# Reading a minibinder's interface with a SnoaL-like protein

Our target is a bacterial SnoaL-like domain-containing protein. Its site combines a helix, a strand and several loops, presenting aromatic side chains alongside charged ones.

Target sequence: MKKLFFLLSALMLISFESTAQKSESEKKAIATVLDNWHKDAAEGNFDKYFGAMSDESIFIGTDATENWNKKQFIDFAKPYFDKGRAWDFKPVERHIYMDPSGKIAWFDELLDTWMKICRGSGVMVKEGKVWKVKHYVLSMTVPNDDVKDVIKIIAPKEDAQLQQIKSSK

Starting 75-residue minibinder: SAEERFMAAFERYVDAMDIAESTDSSAIRSIAMLAAFDALDEMERISPGGGNLWILYQLRWDAERTEREFRDANQ

The two are predicted to dock like this:
Amino acid sequence: MKKLFFLLSALMLISFESTAQKSESEKKAIATVLDNWHKDAAEGNFDKYFGAMSDESIFIGTDATENWNKKQFIDFAKPYFDKGRAWDFKPVERHIYMDPSGKIAWFDELLDTWMKICRGSGVMVKEGKVWKVKHYVLSMTVPNDDVKDVIKIIAPKEDAQLQQIKSSK
Amino acid sequence: SAEERFMAAFERYVDAMDIAESTDSSAIRSIAMLAAFDALDEMERISPGGGNLWILYQLRWDAERTEREFRDANQ
């Protein structure tokens, strides 16, 4: 009786530690996939870059008109990747969150870019043993102190875009 | 078409940057960088819109960084 209780308690403790370590290991694997994903764009590695994205992935660019499935994103990017002259975004901060299944994660990151600080946000899915980008949203960030000036610049174009979007519904 | 002219200018940009990054000659490098910026200016004038305009600004950023690195290496 007492020996069985100690054995079951030890197995429960080992199982808990294994689960926590697996979650941190999975977050490290996800971070590596995302770091390589950005590096592959900077190096023009087409097959690696798009191979890290799921087949049903969505890429959403900084322009309000840019909502691309994988084929659309490939069609845009391929001429630049083929010449090794795509984009070079450097991650400088990231947070990764996992669901209880361990097969879905979401994240946010800050990127050093030609647009200054962008926020990337998205969803990772585990396909077999490999993490892939399922959804990615890239947004420019605006310091609160500069919001009024930015609004002045973008309002004429975005007011027209909003009218077009509303009328197409 | 505007897209074909844009891609042709992009090819000129790539050729110029490849020369600038591979040459030992400061004079050839300077000429190549001018050619790269001329190609970027042509791409901007053509500008077919959309994502092509966005990537143009990335390419200009890259060229400006490369030129700064050449200046710093000469110090």

All structures and binding effects here are computed, not measured. Each candidate carries mutations made in the parent, the best design so far.

## The target's helix and its neighbours

Is it true, as a colleague suggests, that Asn52His binds more poorly than the starting design? No, it is predicted to bind more strongly. In the binder's third helix, Asn52 hydrogen-bonds to target Tyr80. Histidine keeps that bond and also rests against target Phe76 and Tyr80, so a small polar ring seems to serve both purposes. Although binder Arg65 loses its salt bridge to target Asp88, this candidate becomes the parent.

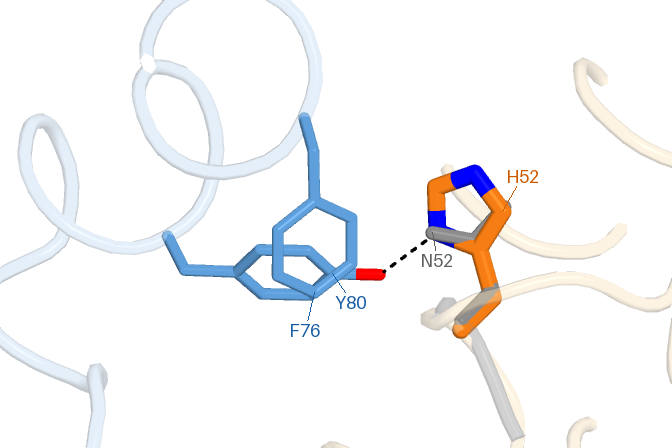
Asn52His beside target Phe76 and Tyr80, with the old side chain gray, the new one orange and target residues blue. Throughout, dashed lines are the polar contacts of just the one model drawn; only those that persist from model to model count as bonds in the text.

If Val14Gln + Trp61Leu were adopted, would it be worth keeping? No, predicted binding declines sharply. In the parent, first-helix Val14 touches target Lys83, while third-helix Trp61 lies against target Thr113 and Trp114. The candidate cannot be placed reliably on the target. Lost hydrophobic contact is plausible, but we cannot blame either mutation alone.

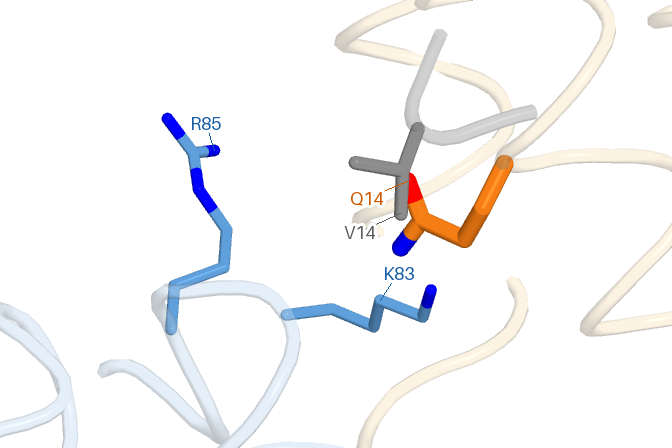
Val14Gln near target Lys83 and Arg85.

Had the binder carried Phe6Val, would it hold on more firmly? No, less firmly, by prediction. Phe6, in the first helix, only grazes target Tyr80, and valine makes no lasting contact. So small a contact change does not readily explain the decline.

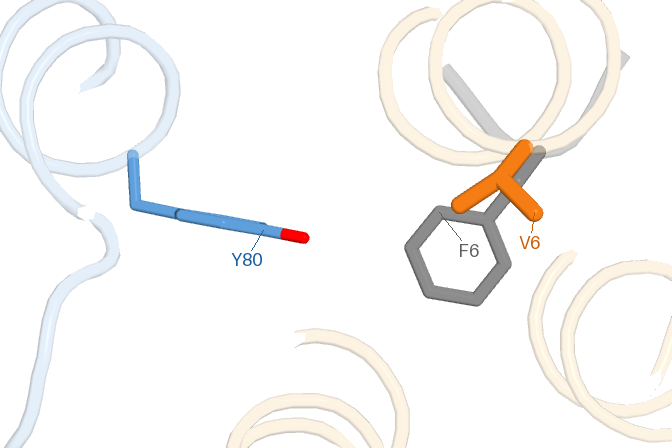
Phe6Val near target Tyr80.

Would you agree that His52Trp binds more poorly than the parent? Yes, its predicted binding is far weaker. Tryptophan still touches target Tyr80 but gives up the hydrogen bond and the contact with target Phe76, which binder Trp54 picks up. The larger ring apparently cannot reproduce histidine's fit.

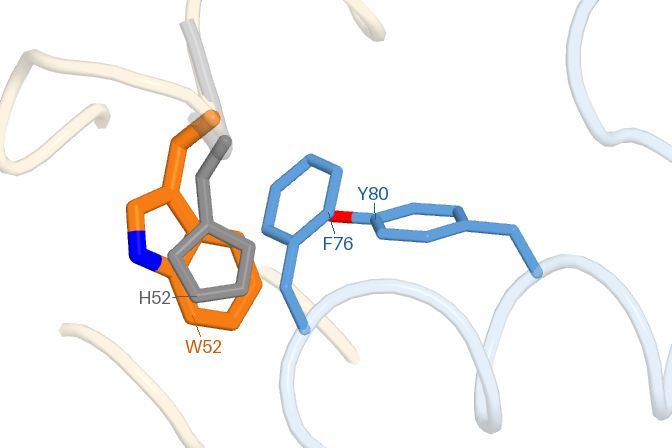
His52Trp beside target Phe76 and Tyr80.

Would Gly51Pro be worth keeping? Yes, predicted binding improves. Third-helix Gly51 scarcely reaches target Glu66 and Phe76, whereas proline settles against target Trp68 and Phe76. Its nonpolar ring probably gives these aromatics a surface that glycine lacks. Binder Arg65 also regains its salt bridge, and we carry Pro51 forward.

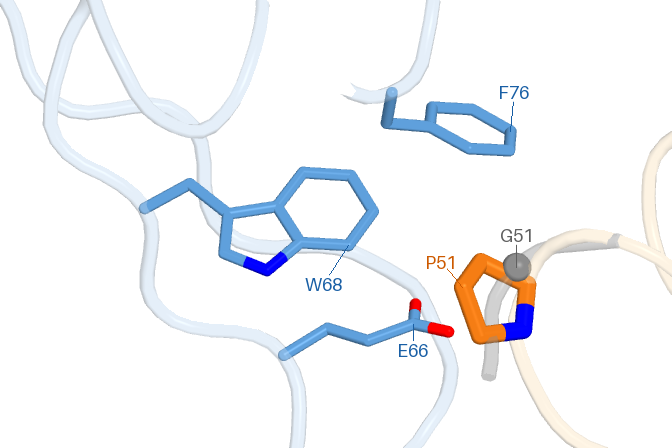
Gly51Pro with target Glu66, Trp68 and Phe76.

## In and around the target's loops

With Glu11Arg + Ile55Trp, would the binder hold on more firmly? No, the modelled hold is much weaker, and no dependable arrangement emerges. The parent's first-helix Glu11 forms a salt bridge with target Lys83, and its third-helix Ile55 nestles among target Tyr80, Ala86 and Trp87. Charge repulsion, crowding or both could be responsible.

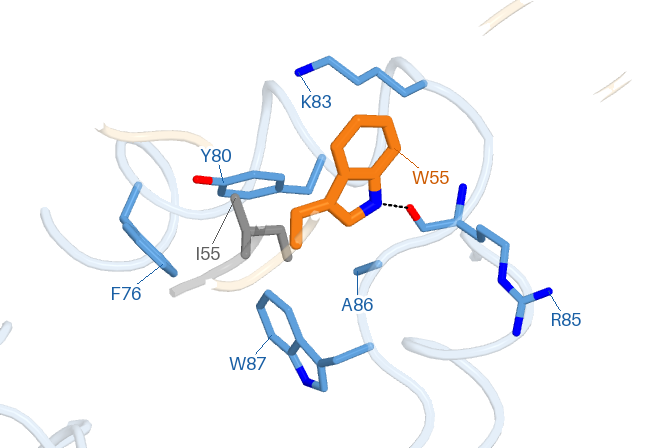
Ile55Trp among target Phe76, Tyr80, Ala86 and Trp87.

Is my colleague correct that Glu21Tyr + Gln58Trp weakens binding? Yes, the predicted loss is large. Tyrosine forfeits first-helix Glu21's salt bridge to target Arg85. In the third helix, Gln58 lies against target Trp87 and Trp114 and hydrogen-bonds to the backbone of target Asp88. Tryptophan keeps those neighbours but bonds to the backbone of target Ala86 instead. Binder Ile55 loses touch with that alanine, and binder Arg65 loses its bridge. We cannot separate the two mutations' effects.

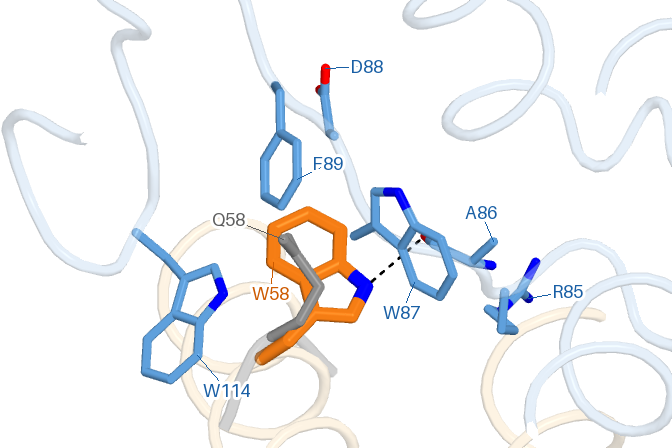
Gln58Trp with target Ala86, Trp87, Asp88 and Trp114.

If we adopted Arg68Glu, would it help? Not especially; predicted binding barely changes, and the parent stays. Neither side chain at this third-helix position keeps contact with the target. Binder Arg65 loses its bridge to target Asp88, which suggests that this pairing is dispensable.

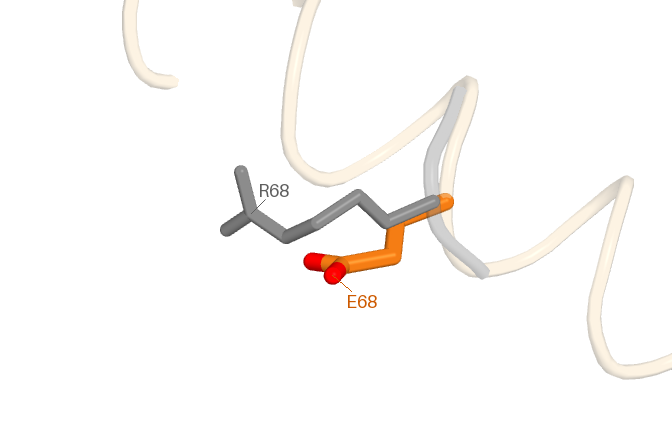
Arg68Glu, with no target residue near enough to draw.

Would Asp62Pro give a firmer hold? No, a much looser one is predicted. Binder Asp62 sits near the like charge of target Asp88, and proline removes that repulsion. However, binder Gln58 trades its bond to the Asp88 backbone for one to target Trp114, and binder Arg65 loses its bridge. Proline lacks a backbone amide hydrogen, so it probably distorts the middle of the third helix.

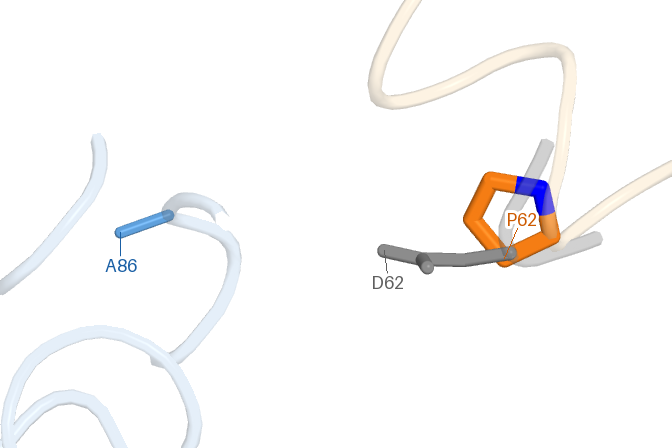
Asp62Pro near target Ala86.

Is it true that Phe10Lys + Gln58Val binds more poorly? Yes, far more poorly in the prediction, which finds no trustworthy placement. The parent's first-helix Phe10 leans on target Tyr80, Lys83 and Arg85. Lysine brings positive charge to that already positive patch, while valine cannot make Gln58's side-chain hydrogen bond. Either change could be costly.

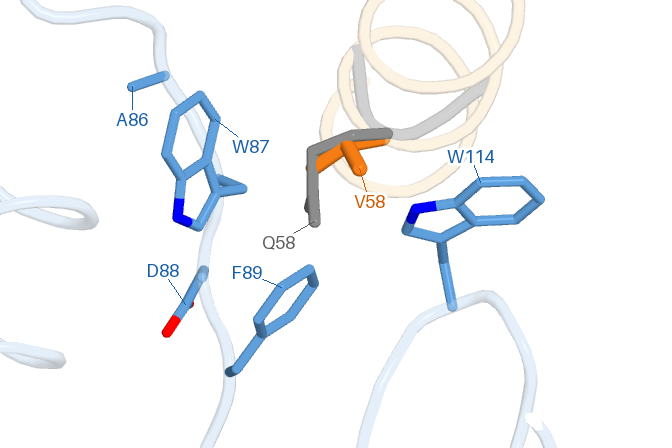
Gln58Val, laid onto the parent's pose, with target Trp87, Asp88 and Trp114.

Is Tyr57Phe worth adopting? Not especially; computed binding is about the same, so tyrosine stays. Both rings reach from the third helix to target Trp114, suggesting that the hydroxyl adds little.

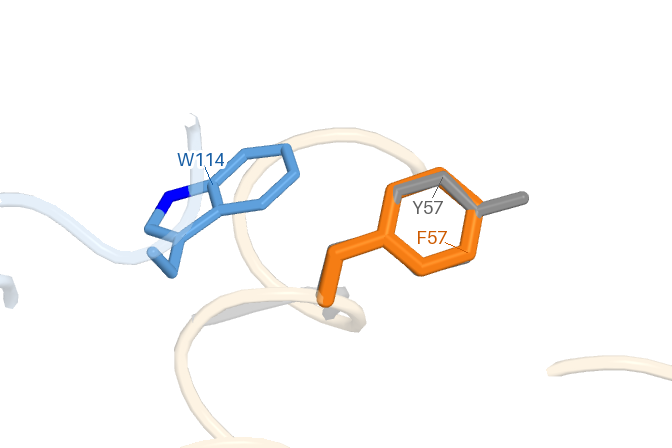
Tyr57Phe beside target Trp114.

## Between target Tyr80 and Trp87

Had the binder carried Ile55Leu, would its grip be firmer? No, the expected grip is about as firm as before, and the parent stays. Leucine keeps contact with target Tyr80 and Trp87 while exchanging target Ala86 for Phe76, apparently an even trade.

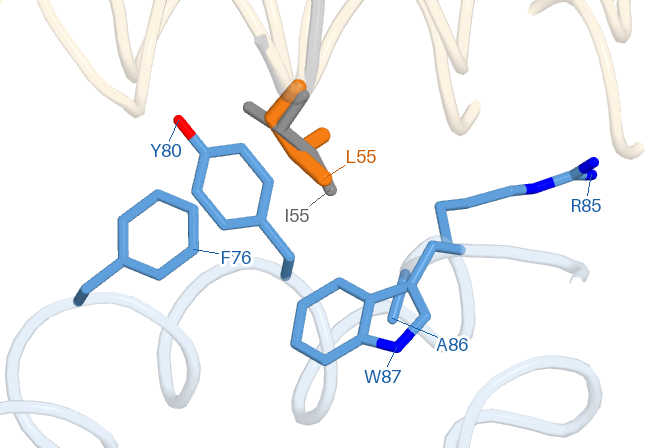
Ile55Leu among target Phe76, Tyr80, Ala86 and Trp87.

Would you side with a colleague who thinks Val14Ala + Ile55Met binds more poorly? The prediction says it binds more strongly. Methionine reaches target Phe76 while retaining target Tyr80, Ala86 and Trp87, perhaps because its unbranched chain is flexible. Alanine, like valine, touches target Lys83, which now forms a salt bridge with binder Asp15. The credit belongs to the pair, and both mutations enter the parent.

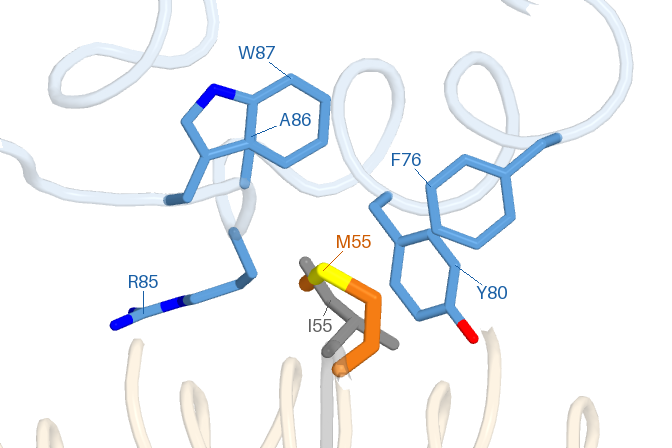
Ile55Met among target Phe76, Tyr80, Ala86 and Trp87.

## Back along the target's helix

If Phe10Val were adopted, would it be worth keeping? No, predicted binding falls steeply. Valine retains target Tyr80 but loses target Lys83 and Arg85. Binder Asp15 also loses its bridge, and binder Met17 its contact with target Arg85. The broad ring may support this whole patch.

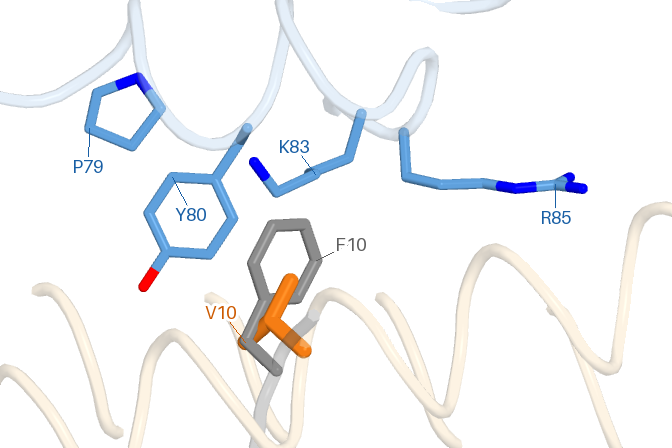
Phe10Val with target Pro79, Tyr80, Lys83 and Arg85.

Would His52Trp give the present parent a firmer hold? No, the modelled hold is again far weaker. Tryptophan only brushes target Phe76 and Tyr80, without histidine's hydrogen bond. Binder Trp54 gains a hydrogen bond to target Thr62 and binder Trp61 meets target Thr113, but these evidently do not compensate.

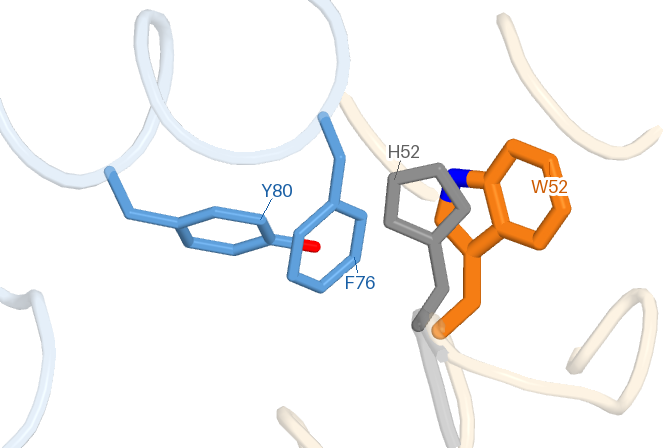
His52Trp with target Phe76 and Tyr80.

Is it true that Pro51Gly binds more poorly than the parent? Yes, the predicted drop is large. Proline's packing against target Trp68 and Phe76 gives way to glancing contact with target Glu66 and Phe76. Binder Phe10 loses target Arg85, and binder Arg65 its bridge. New contacts, from binder Glu11 to target Lys83 and binder Trp54 to target Phe59 and Phe76, do not appear to make up the difference.

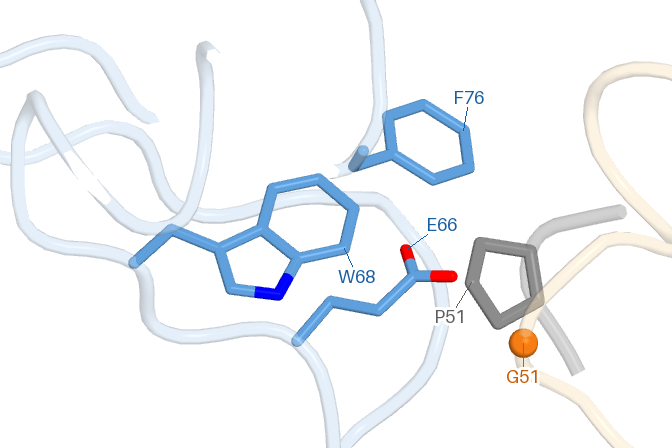
Pro51Gly with target Glu66, Trp68 and Phe76.

## The whole interface

The best design carries Val14Ala + Gly51Pro + Asn52His + Ile55Met. It is predicted to bind far better than the start, with a confidently modelled interface.

Its sequence: SAEERFMAAFERYADAMDIAESTDSSAIRSIAMLAAFDALDEMERISPGGPHLWMLYQLRWDAERTEREFRDANQ

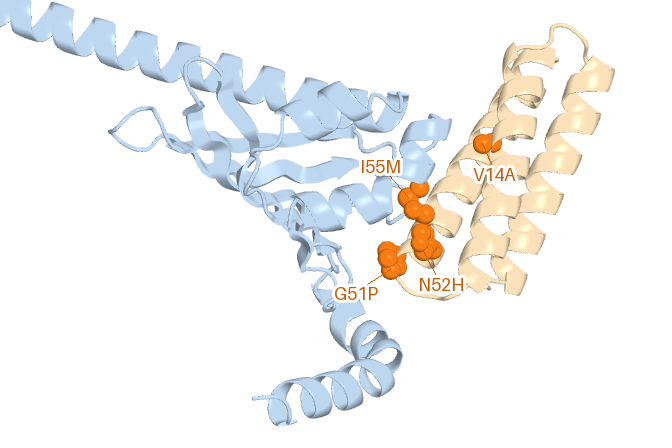
The final complex, with the target pale blue, the binder pale orange and side chains that differ from the start as orange spheres.

So what does this target want? On the binder's third helix, the predictions favor proline at 51, histidine at 52 for both packing and hydrogen bonding, and a medium-sized hydrophobic chain at 55, best as methionine paired with alanine at 14. Binder Trp54, Trp61 and either tyrosine or phenylalanine at 57 meet target Trp114, while binder Gln58 bonds to the target's loop backbone. On the first helix, they favor a broad ring at 10, with acidic residues at 15, 18 and 21 facing target Lys83 and Arg85, although those acids are never tested singly.

The predictions argue against tryptophan at binder position 52, glycine at 51, valine at 6 or 10, and proline at 62. Positive charge at 10 or 11, tryptophan at 55, glutamine at 14 and replacements at 21, 58 or 61 also warrant caution, though that evidence comes only from paired mutations.